A phenylalanine on a helix marks this site on the target, bacterioferritin from Gammaproteobacteria, where helical surface meets a long loop bearing arginines.

Target sequence: MFFANADPRVLGYLGRALSLEFSAVQQYTTQARLAASWGLAAASERLQAEATEENEHVSRIIGRMLALGVAPNASQLRPVRLGRSLHELLLRDRELELALVQLYGDATRHCARMGDHDNRMFFETLLEEERAHGAELARWIEELEAASAQVVAPERAGGRR

Starting minibinder, 74 residues: MADENAKLIFELYKEIFKDPEENGKLELEFTDDEEDDDIEINVKINDFDLEDLEKYKKEFFELDKKIEEVFKSQ

A model of the two together, with the target as the first chain:
Amino acid sequence: MFFANADPRVLGYLGRALSLEFSAVQQYTTQARLAASWGLAAASERLQAEATEENEHVSRIIGRMLALGVAPNASQLRPVRLGRSLHELLLRDRELELALVQLYGDATRHCARMGDHDNRMFFETLLEEERAHGAELARWIEELEAASAQVVAPERAGGRR
Amino acid sequence: MADENAKLIFELYKEIFKDPEENGKLELEFTDDEEDDDIEINVKINDFDLEDLEKYKKEFFELDKKIEEVFKSQ
């Protein structure tokens, strides 16, 4: 099968994925620097690692678009969402990860229905990676919320030194 | 304090991405909704092709370095 005449819906999924992955790179990178500015070095490192992984996804999506014979393009990034505490940053990240999982899930199901197994495997691999990211993020949020429950606390000030 | 750091980051966005904004390919806006603790840097990309995407990635890497330098000096 030649990729030059790819299904328009697959191309639509790739375009939306590129925009959303760029949004993820920007959000995680900007949040990492903001967290560092609060003195949260460990959180900053974790956020930057997520940004690096999403940037690799950007490259894979661009490569897939080129393999399908289409010019990569992107429009309408999601806002870079920040906050006043690490907990708030992670809640914004959860929203973004859920959007990625839904997008790749939809793309995977579409390709499966169409018998397009090369693109199905491409999207499914990304889906699995984003599900893993989401699970790790969920654990991080739980750890933060458990820690706050033990200390009647200073949610916004705890790590700023 | 958190507000001021986010605003500083936005000013660095504006500095780095001035040229695409002047060309209408990029729109930047800072919003702060204290009710929801929702601080956003709104980035709207208008029809980036591959060359635009590669340039934007490079400039975002420069932005990242500049943000780091600014907060390191504090």
């Amino acid at each position: 099968m030649f990729f030059a005449n790819a299904d328009p819906r697959v191309l639509g999924y790739l375009g939306r994925a590129l925009s959303l992955e760029f949004s993820a790179v920007q959000q995680y990178t900007t949040q990492a620097r903001l967290a560092a500015s609060w003195g949260l070095a460990a959180a900053s490192e974790r956020l930057q690692a997520e940004a690096t992984e999403e940037n690799e996804h950007v490259s894979r999506i661009i490569g897939r678009m080129l393999a399908l014979g289409v010019a990569p393009n992107a429009s309408q990034l999601r806002p870079v969402r920040l906050g006043r505490s690490l907990h708030e940053l992670l809640l914004r990240d959860r929203e973004l990860e859920l959007a990625l999982v839904q997008l790749y899930g939809d793309a995977t199901r579409h390709c499966a229905r169409m018998g397009d197994h090369d693109n199905r495997m491409f999207f499914e691999t990304l889906l699995e990676e984003e599900r893993a990211h989401g699970a790790e993020l969920a654990r991080w949020i739980e750890e933060l919320e458990a820690a706050s429950a033990q200390v009647v606390a200073p949610e916004r000030a705890g790590g700023r030194r | 304090m958190a507000d001021e750091n986010a605003k500083l980051i936005f000013e660095l966005y504006k500095e780095i991405f001035k040229d695409p904004e002047e060309n209408g390919k990029l729109e930047l806006e800072f919003t702060d909704d204290e009710e929801d603790d929702d601080i956003e840097i709104n980035v709207k990309i208008n029809d980036f092709d591959l060359e635009d995407l590669e340039k934007y990635k490079k400039e975002f890497f420069e932005l990242d370095k500049k943000i780091e330098e600014v907060f390191k000096s504090q």

All structures and binding changes here are computational predictions, not observations. Each mutant is made from, and compared with, the best design so far, called the reference.

Does I41M weaken the interaction between binder and target?

Result: Yes, the predicted interaction is much weaker. On binder strand 2, I41 pairs its backbone with target V80 and rests against target L82. The mutant cannot be placed reliably, suggesting that flexible methionine is a poor substitute for branched, strand-favoring isoleucine.

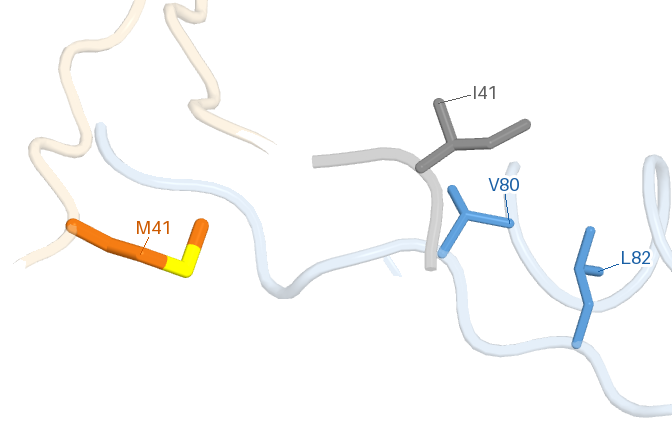
I41M overlaid on the reference pose, with the old side chain gray, the new one orange, and target V80 and L82 blue. Each close-up shows one of several predicted models, with close polar atoms joined by dashes; some don't hold up in repeat predictions, and the text doesn't count them.

What is the effect of F60E on binding?

Result: Negative, and strongly so in the prediction. F60, on binder helix 2, lies against target Q26 and T29. Glutamate yields no convincing complex, probably because it puts a charge where a nonpolar ring was sheltered.

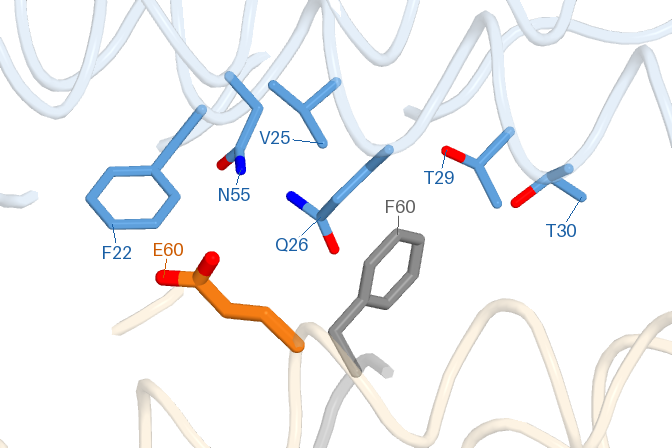
F60E overlaid on the reference pose, near target F22, Q26 and T29.

Does the D64T mutant outperform the reference at binding?

Result: No, it is predicted to underperform badly. D64, on binder helix 2, touches target T29 and forms a salt bridge with target R33. Neutral threonine cannot supply that charge pair, which may be why the binder's placement becomes uncertain.

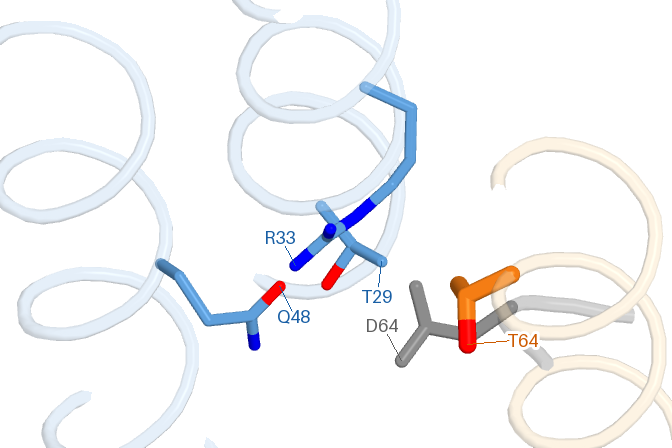
D64T with target T29, R33 and Q48.

Will the target be bound less tightly after Y13R?

Result: Yes, far less tightly, as modelled. Y13, on binder helix 1, hydrogen-bonds to target T30. Arginine trades the aromatic ring for a flexible, charged chain, and no dependable binding arrangement emerges.

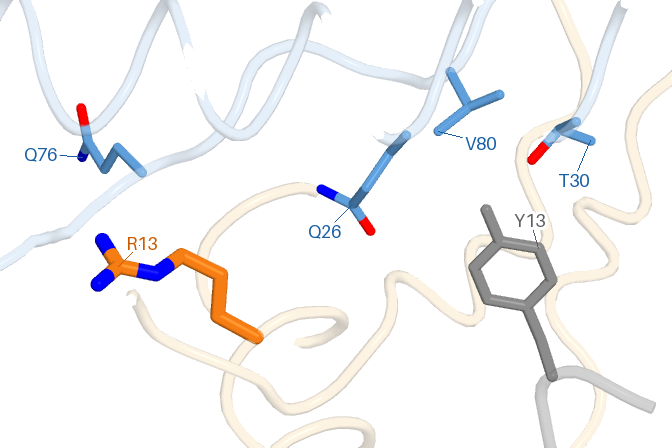
Y13R overlaid on the reference pose, near target Q26, T30 and V80.

Is F60Y expected to strengthen, weaken or preserve binding?

Result: It weakens binding greatly, by this estimate. Adding just a hydroxyl to the binder ring facing target Q26 and T29 leaves the complex in doubt. Together with F60E, this suggests a snug spot that tolerates polar groups poorly.

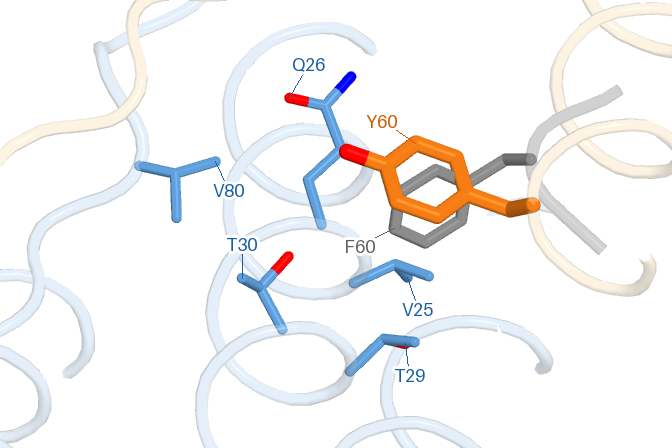
F60Y with target V25, Q26, T29 and T30.

Does K57M weaken the interaction?

Result: No, the predicted interaction tightens. On binder helix 2, K57 leans on target F22. Methionine keeps that contact and also reaches target V58, and an uncharged chain plausibly suits these hydrophobic neighbors better. This mutant becomes the reference.

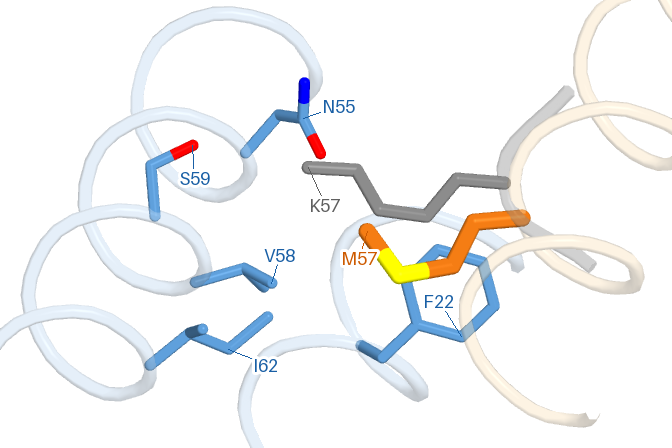
K57M with target F22, V58 and I62.

How do D32N and E40L together affect binding?

Result: Negatively, by a wide computed margin. D32 on binder strand 1 forms a salt bridge with target R84, while E40 on strand 2 forms one with target R81 and touches target P79. Without these acids the binder finds no clear position. Lost charge pairing is the likely cause, though neither mutation is tested alone.

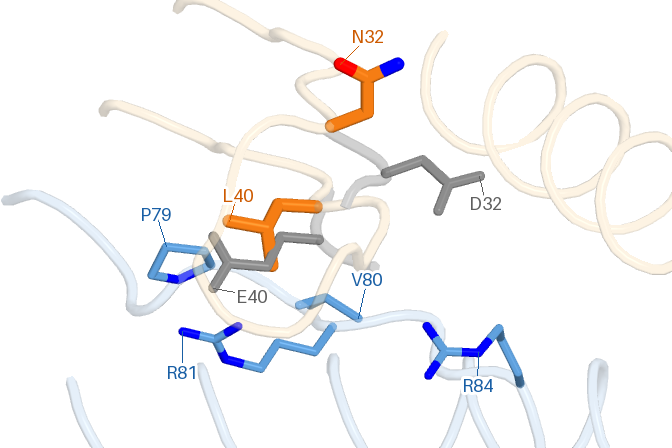
D32N and E40L with target P79, R81 and R84.

Does the mutant with I39V and I41V outperform the reference?

Result: No, its predicted binding falls far short. Both positions on binder strand 2 keep their backbone hydrogen bonds, but position 39 loses touch with target G83 and R84, and position 41 with target L82. Valine, one carbon smaller, seems to preserve strand pairing while leaving the packing incomplete.

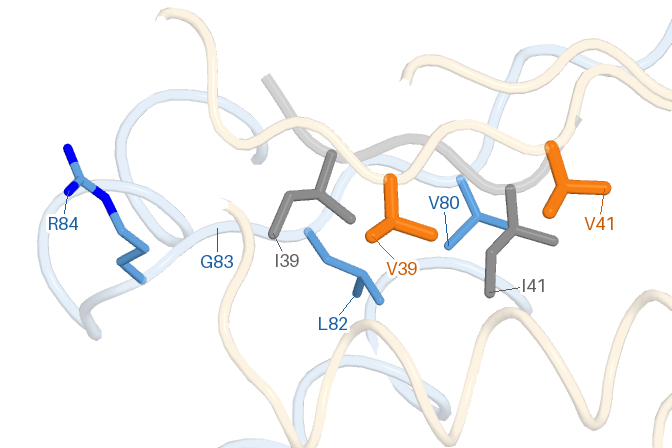
I39V and I41V with target V80, L82, G83 and R84.

Will the target be bound less tightly after Y13W?

Result: No, about equally tightly, as modelled. Binder position 13 gives up its hydrogen bond to target T30 and instead lies against target Q26 and V80. The larger ring's packing may offset the lost bond. The reference keeps tyrosine.

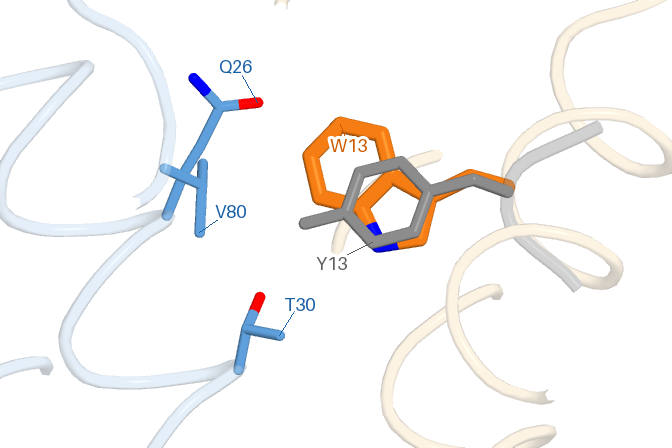
Y13W with target Q26, T30 and V80.

Are D3N and Y56R together expected to strengthen, weaken or preserve binding?

Result: They weaken it greatly, by this estimate. Y56, on binder helix 2, contacts target F22 and Q26 and hydrogen-bonds to the latter, while D3 on helix 1 only grazes target R84. Neither replacement holds a lasting contact. The binder shifts, gaining some contacts but losing others, including its D32 salt bridge to target R84. The missing ring is the likelier cause, but the mutations are not separated.

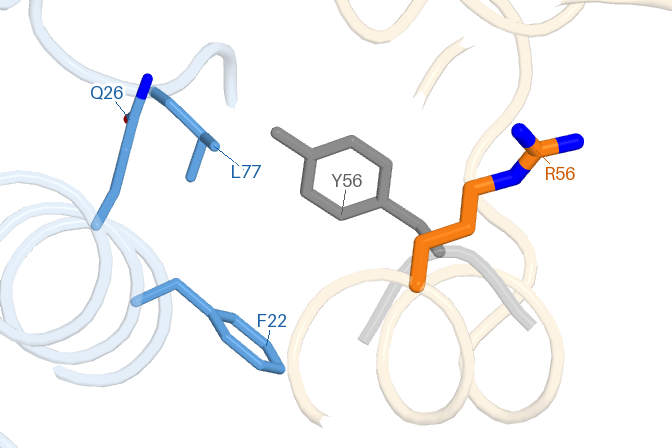
Y56R with target F22, Q26 and L77.

Do N42G and K44Y together weaken the interaction?

Result: No, the computed interaction tightens. On binder strand 2, N42 rests on target P79 and K44 has no regular partner, whereas both replacements just brush P79. Nearby, binder E40 gains packing against target R81, and binder I45 against target A74 and S75. The benefit may be indirect, through a better seated strand, and cannot be assigned to either mutation. Both enter the reference.

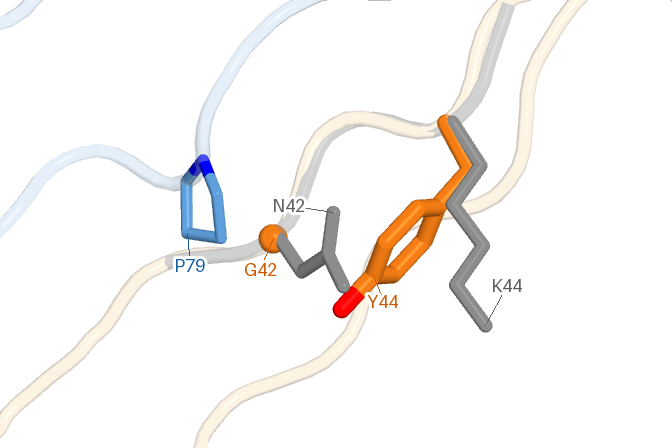
N42G and K44Y with target P79.

What is the effect of A2S on binding?

Result: Negative, with a large predicted loss. On binder helix 1, A2 skims target R84, whereas serine sits against target W38. Elsewhere, binder F61 leaves target V25 and binder V43 meets target L77. These small changes do not explain so large a drop.

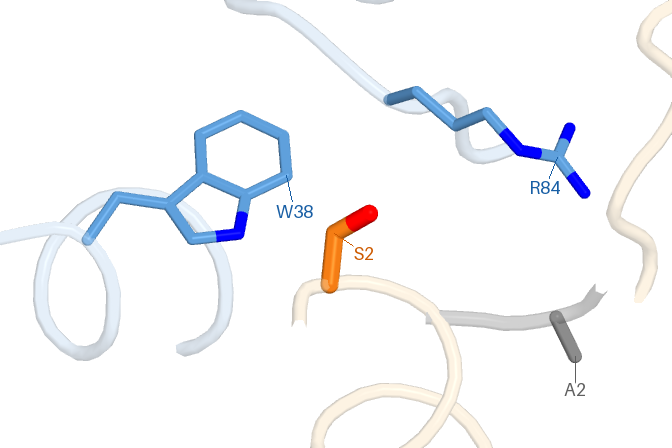
A2S with target W38 and R84, the old binder overlaid on the new pose.

Does the mutant with D3K and E68K outperform the reference?

Result: No, it is predicted to bind far worse. Binder D3 hydrogen-bonds to target W38 in the current reference, and lysine loses that link. On binder helix 2, E68K turns a salt bridge with target R33 into a meeting of positive charges. Repulsion is a plausible cause, though either mutation could contribute.

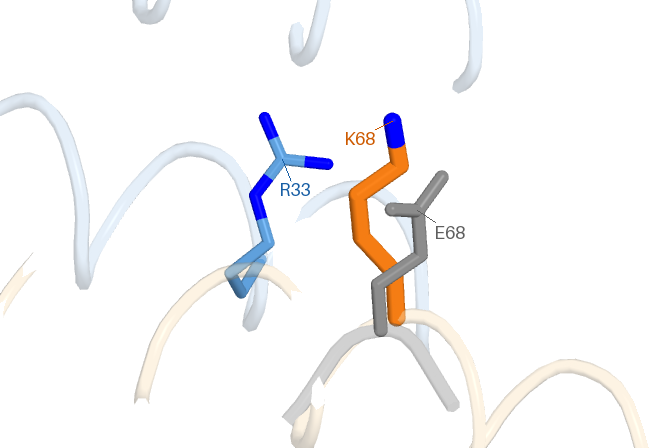
E68K with target R33.

Will the target be bound less tightly after I41V alone?

Result: Yes, far less tightly, as modelled. Valine keeps the backbone bond to target V80 but no longer reaches target L82, and neighboring strand contacts rearrange. Since methionine also fares poorly, binder position 41 appears to need both the reach and the shape of isoleucine.

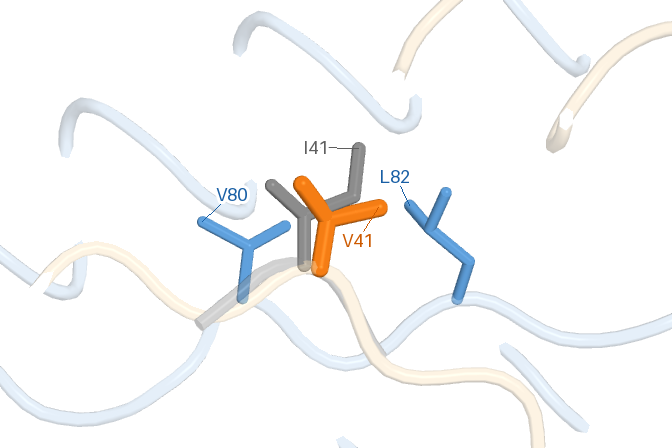
I41V with target V80 and L82.

Is L50F expected to strengthen, weaken or preserve binding?

Result: It strengthens binding, by this estimate. L50, on binder helix 2, touches target P72 and shares a backbone hydrogen bond with it. Phenylalanine retains both and extends to target I62 and L66, apparently covering hydrophobic surface that leucine misses. The mutation joins the reference.

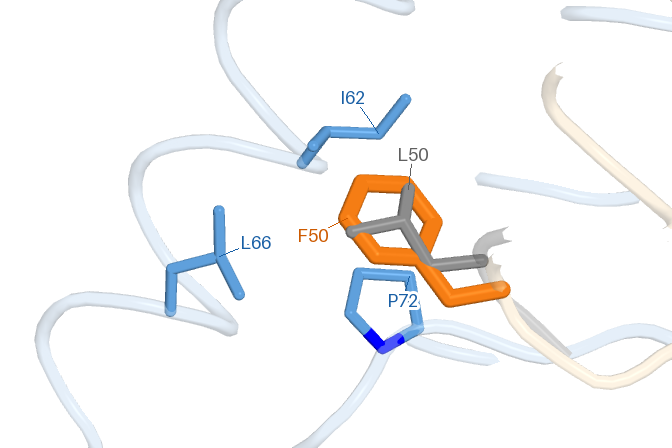
L50F with target I62, L66 and P72.

Do N5D and I45P together weaken the interaction?

Result: Yes, the predicted interaction weakens. On binder helix 1, position 5 keeps its hydrogen bond and packing with target S37. On strand 2, binder I45 lies along target A74 through L77, but proline touches only L77. This points toward proline, which also suits strands poorly, although its effect is not isolated.

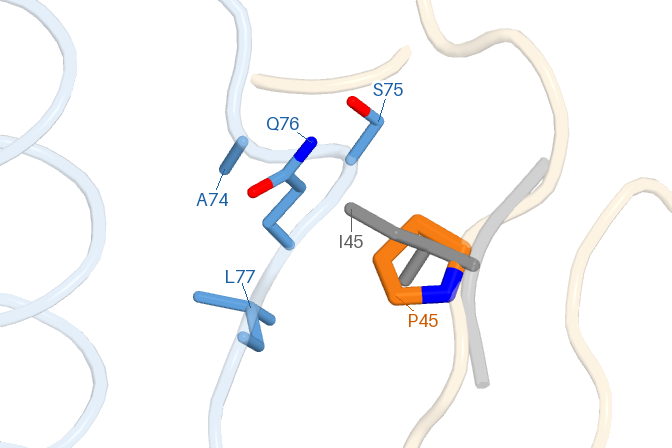
I45P with target A74, S75, Q76 and L77.

What is the effect of Y13W on binding in the current reference?

Result: Neutral, according to the prediction. Tryptophan again exchanges the hydrogen bond to target T30 for contact with target Q26 and V80. Binder A2 also settles against target W38 and R84, with no net benefit. Tyrosine stays.

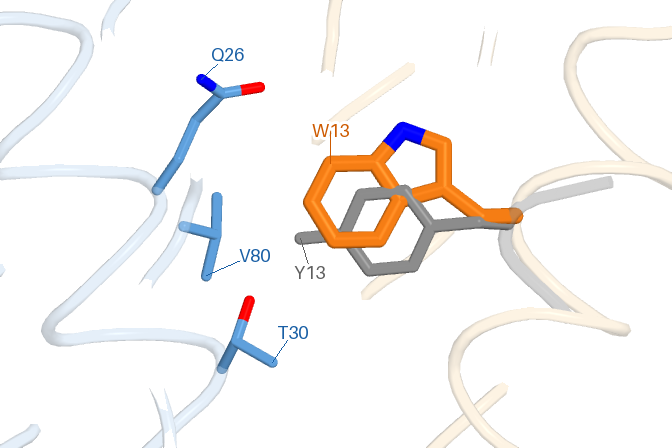
Y13W beside target Q26, T30 and V80.

The best design overall carries N42G, K44Y, L50F and K57M, and its predicted binding is far better than that of the starting design.

Final sequence: MADENAKLIFELYKEIFKDPEENGKLELEFTDDEEDDDIEIGVYINDFDFEDLEKYMKEFFELDKKIEEVFKSQ

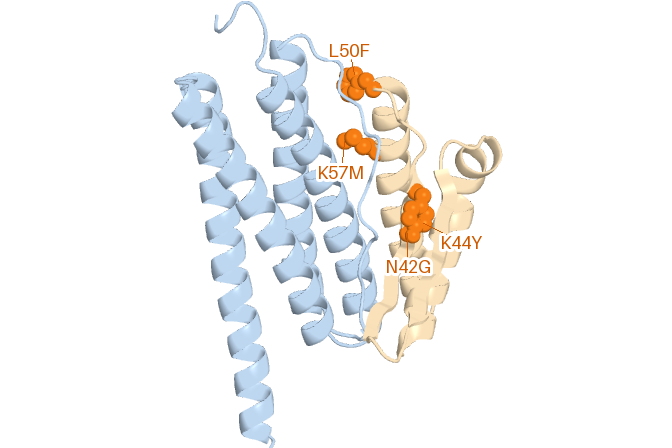
The final complex, with the target pale blue, the binder pale orange, and side chains that differ from the start as orange spheres.

For this target, the predictions favor a binder strand paired with the backbone of target V80 and L82, with isoleucine at binder position 41. Isoleucines at 39 and 45 are worth keeping too, and binder G42 and Y44 are favored as a pair, though all this evidence comes from combined mutations. Acids belong opposite the target's arginines: binder D32 at R84, E40 at R81, and D64 and E68 at R33.

Against the target's helices, the predictions favor large nonpolar or aromatic side chains. Binder F50 and M57 cover the patch formed by target F22, I62 and L66, while binder Y56 and F60 meet target F22 and Q26. Binder position 13 accepts tyrosine or tryptophan. The changes to avoid in the binder are charges in place of interface rings, a hydroxyl at position 60 or 2, valine or methionine at 41, neutralized or reversed salt bridges, and probably proline in the pairing strand.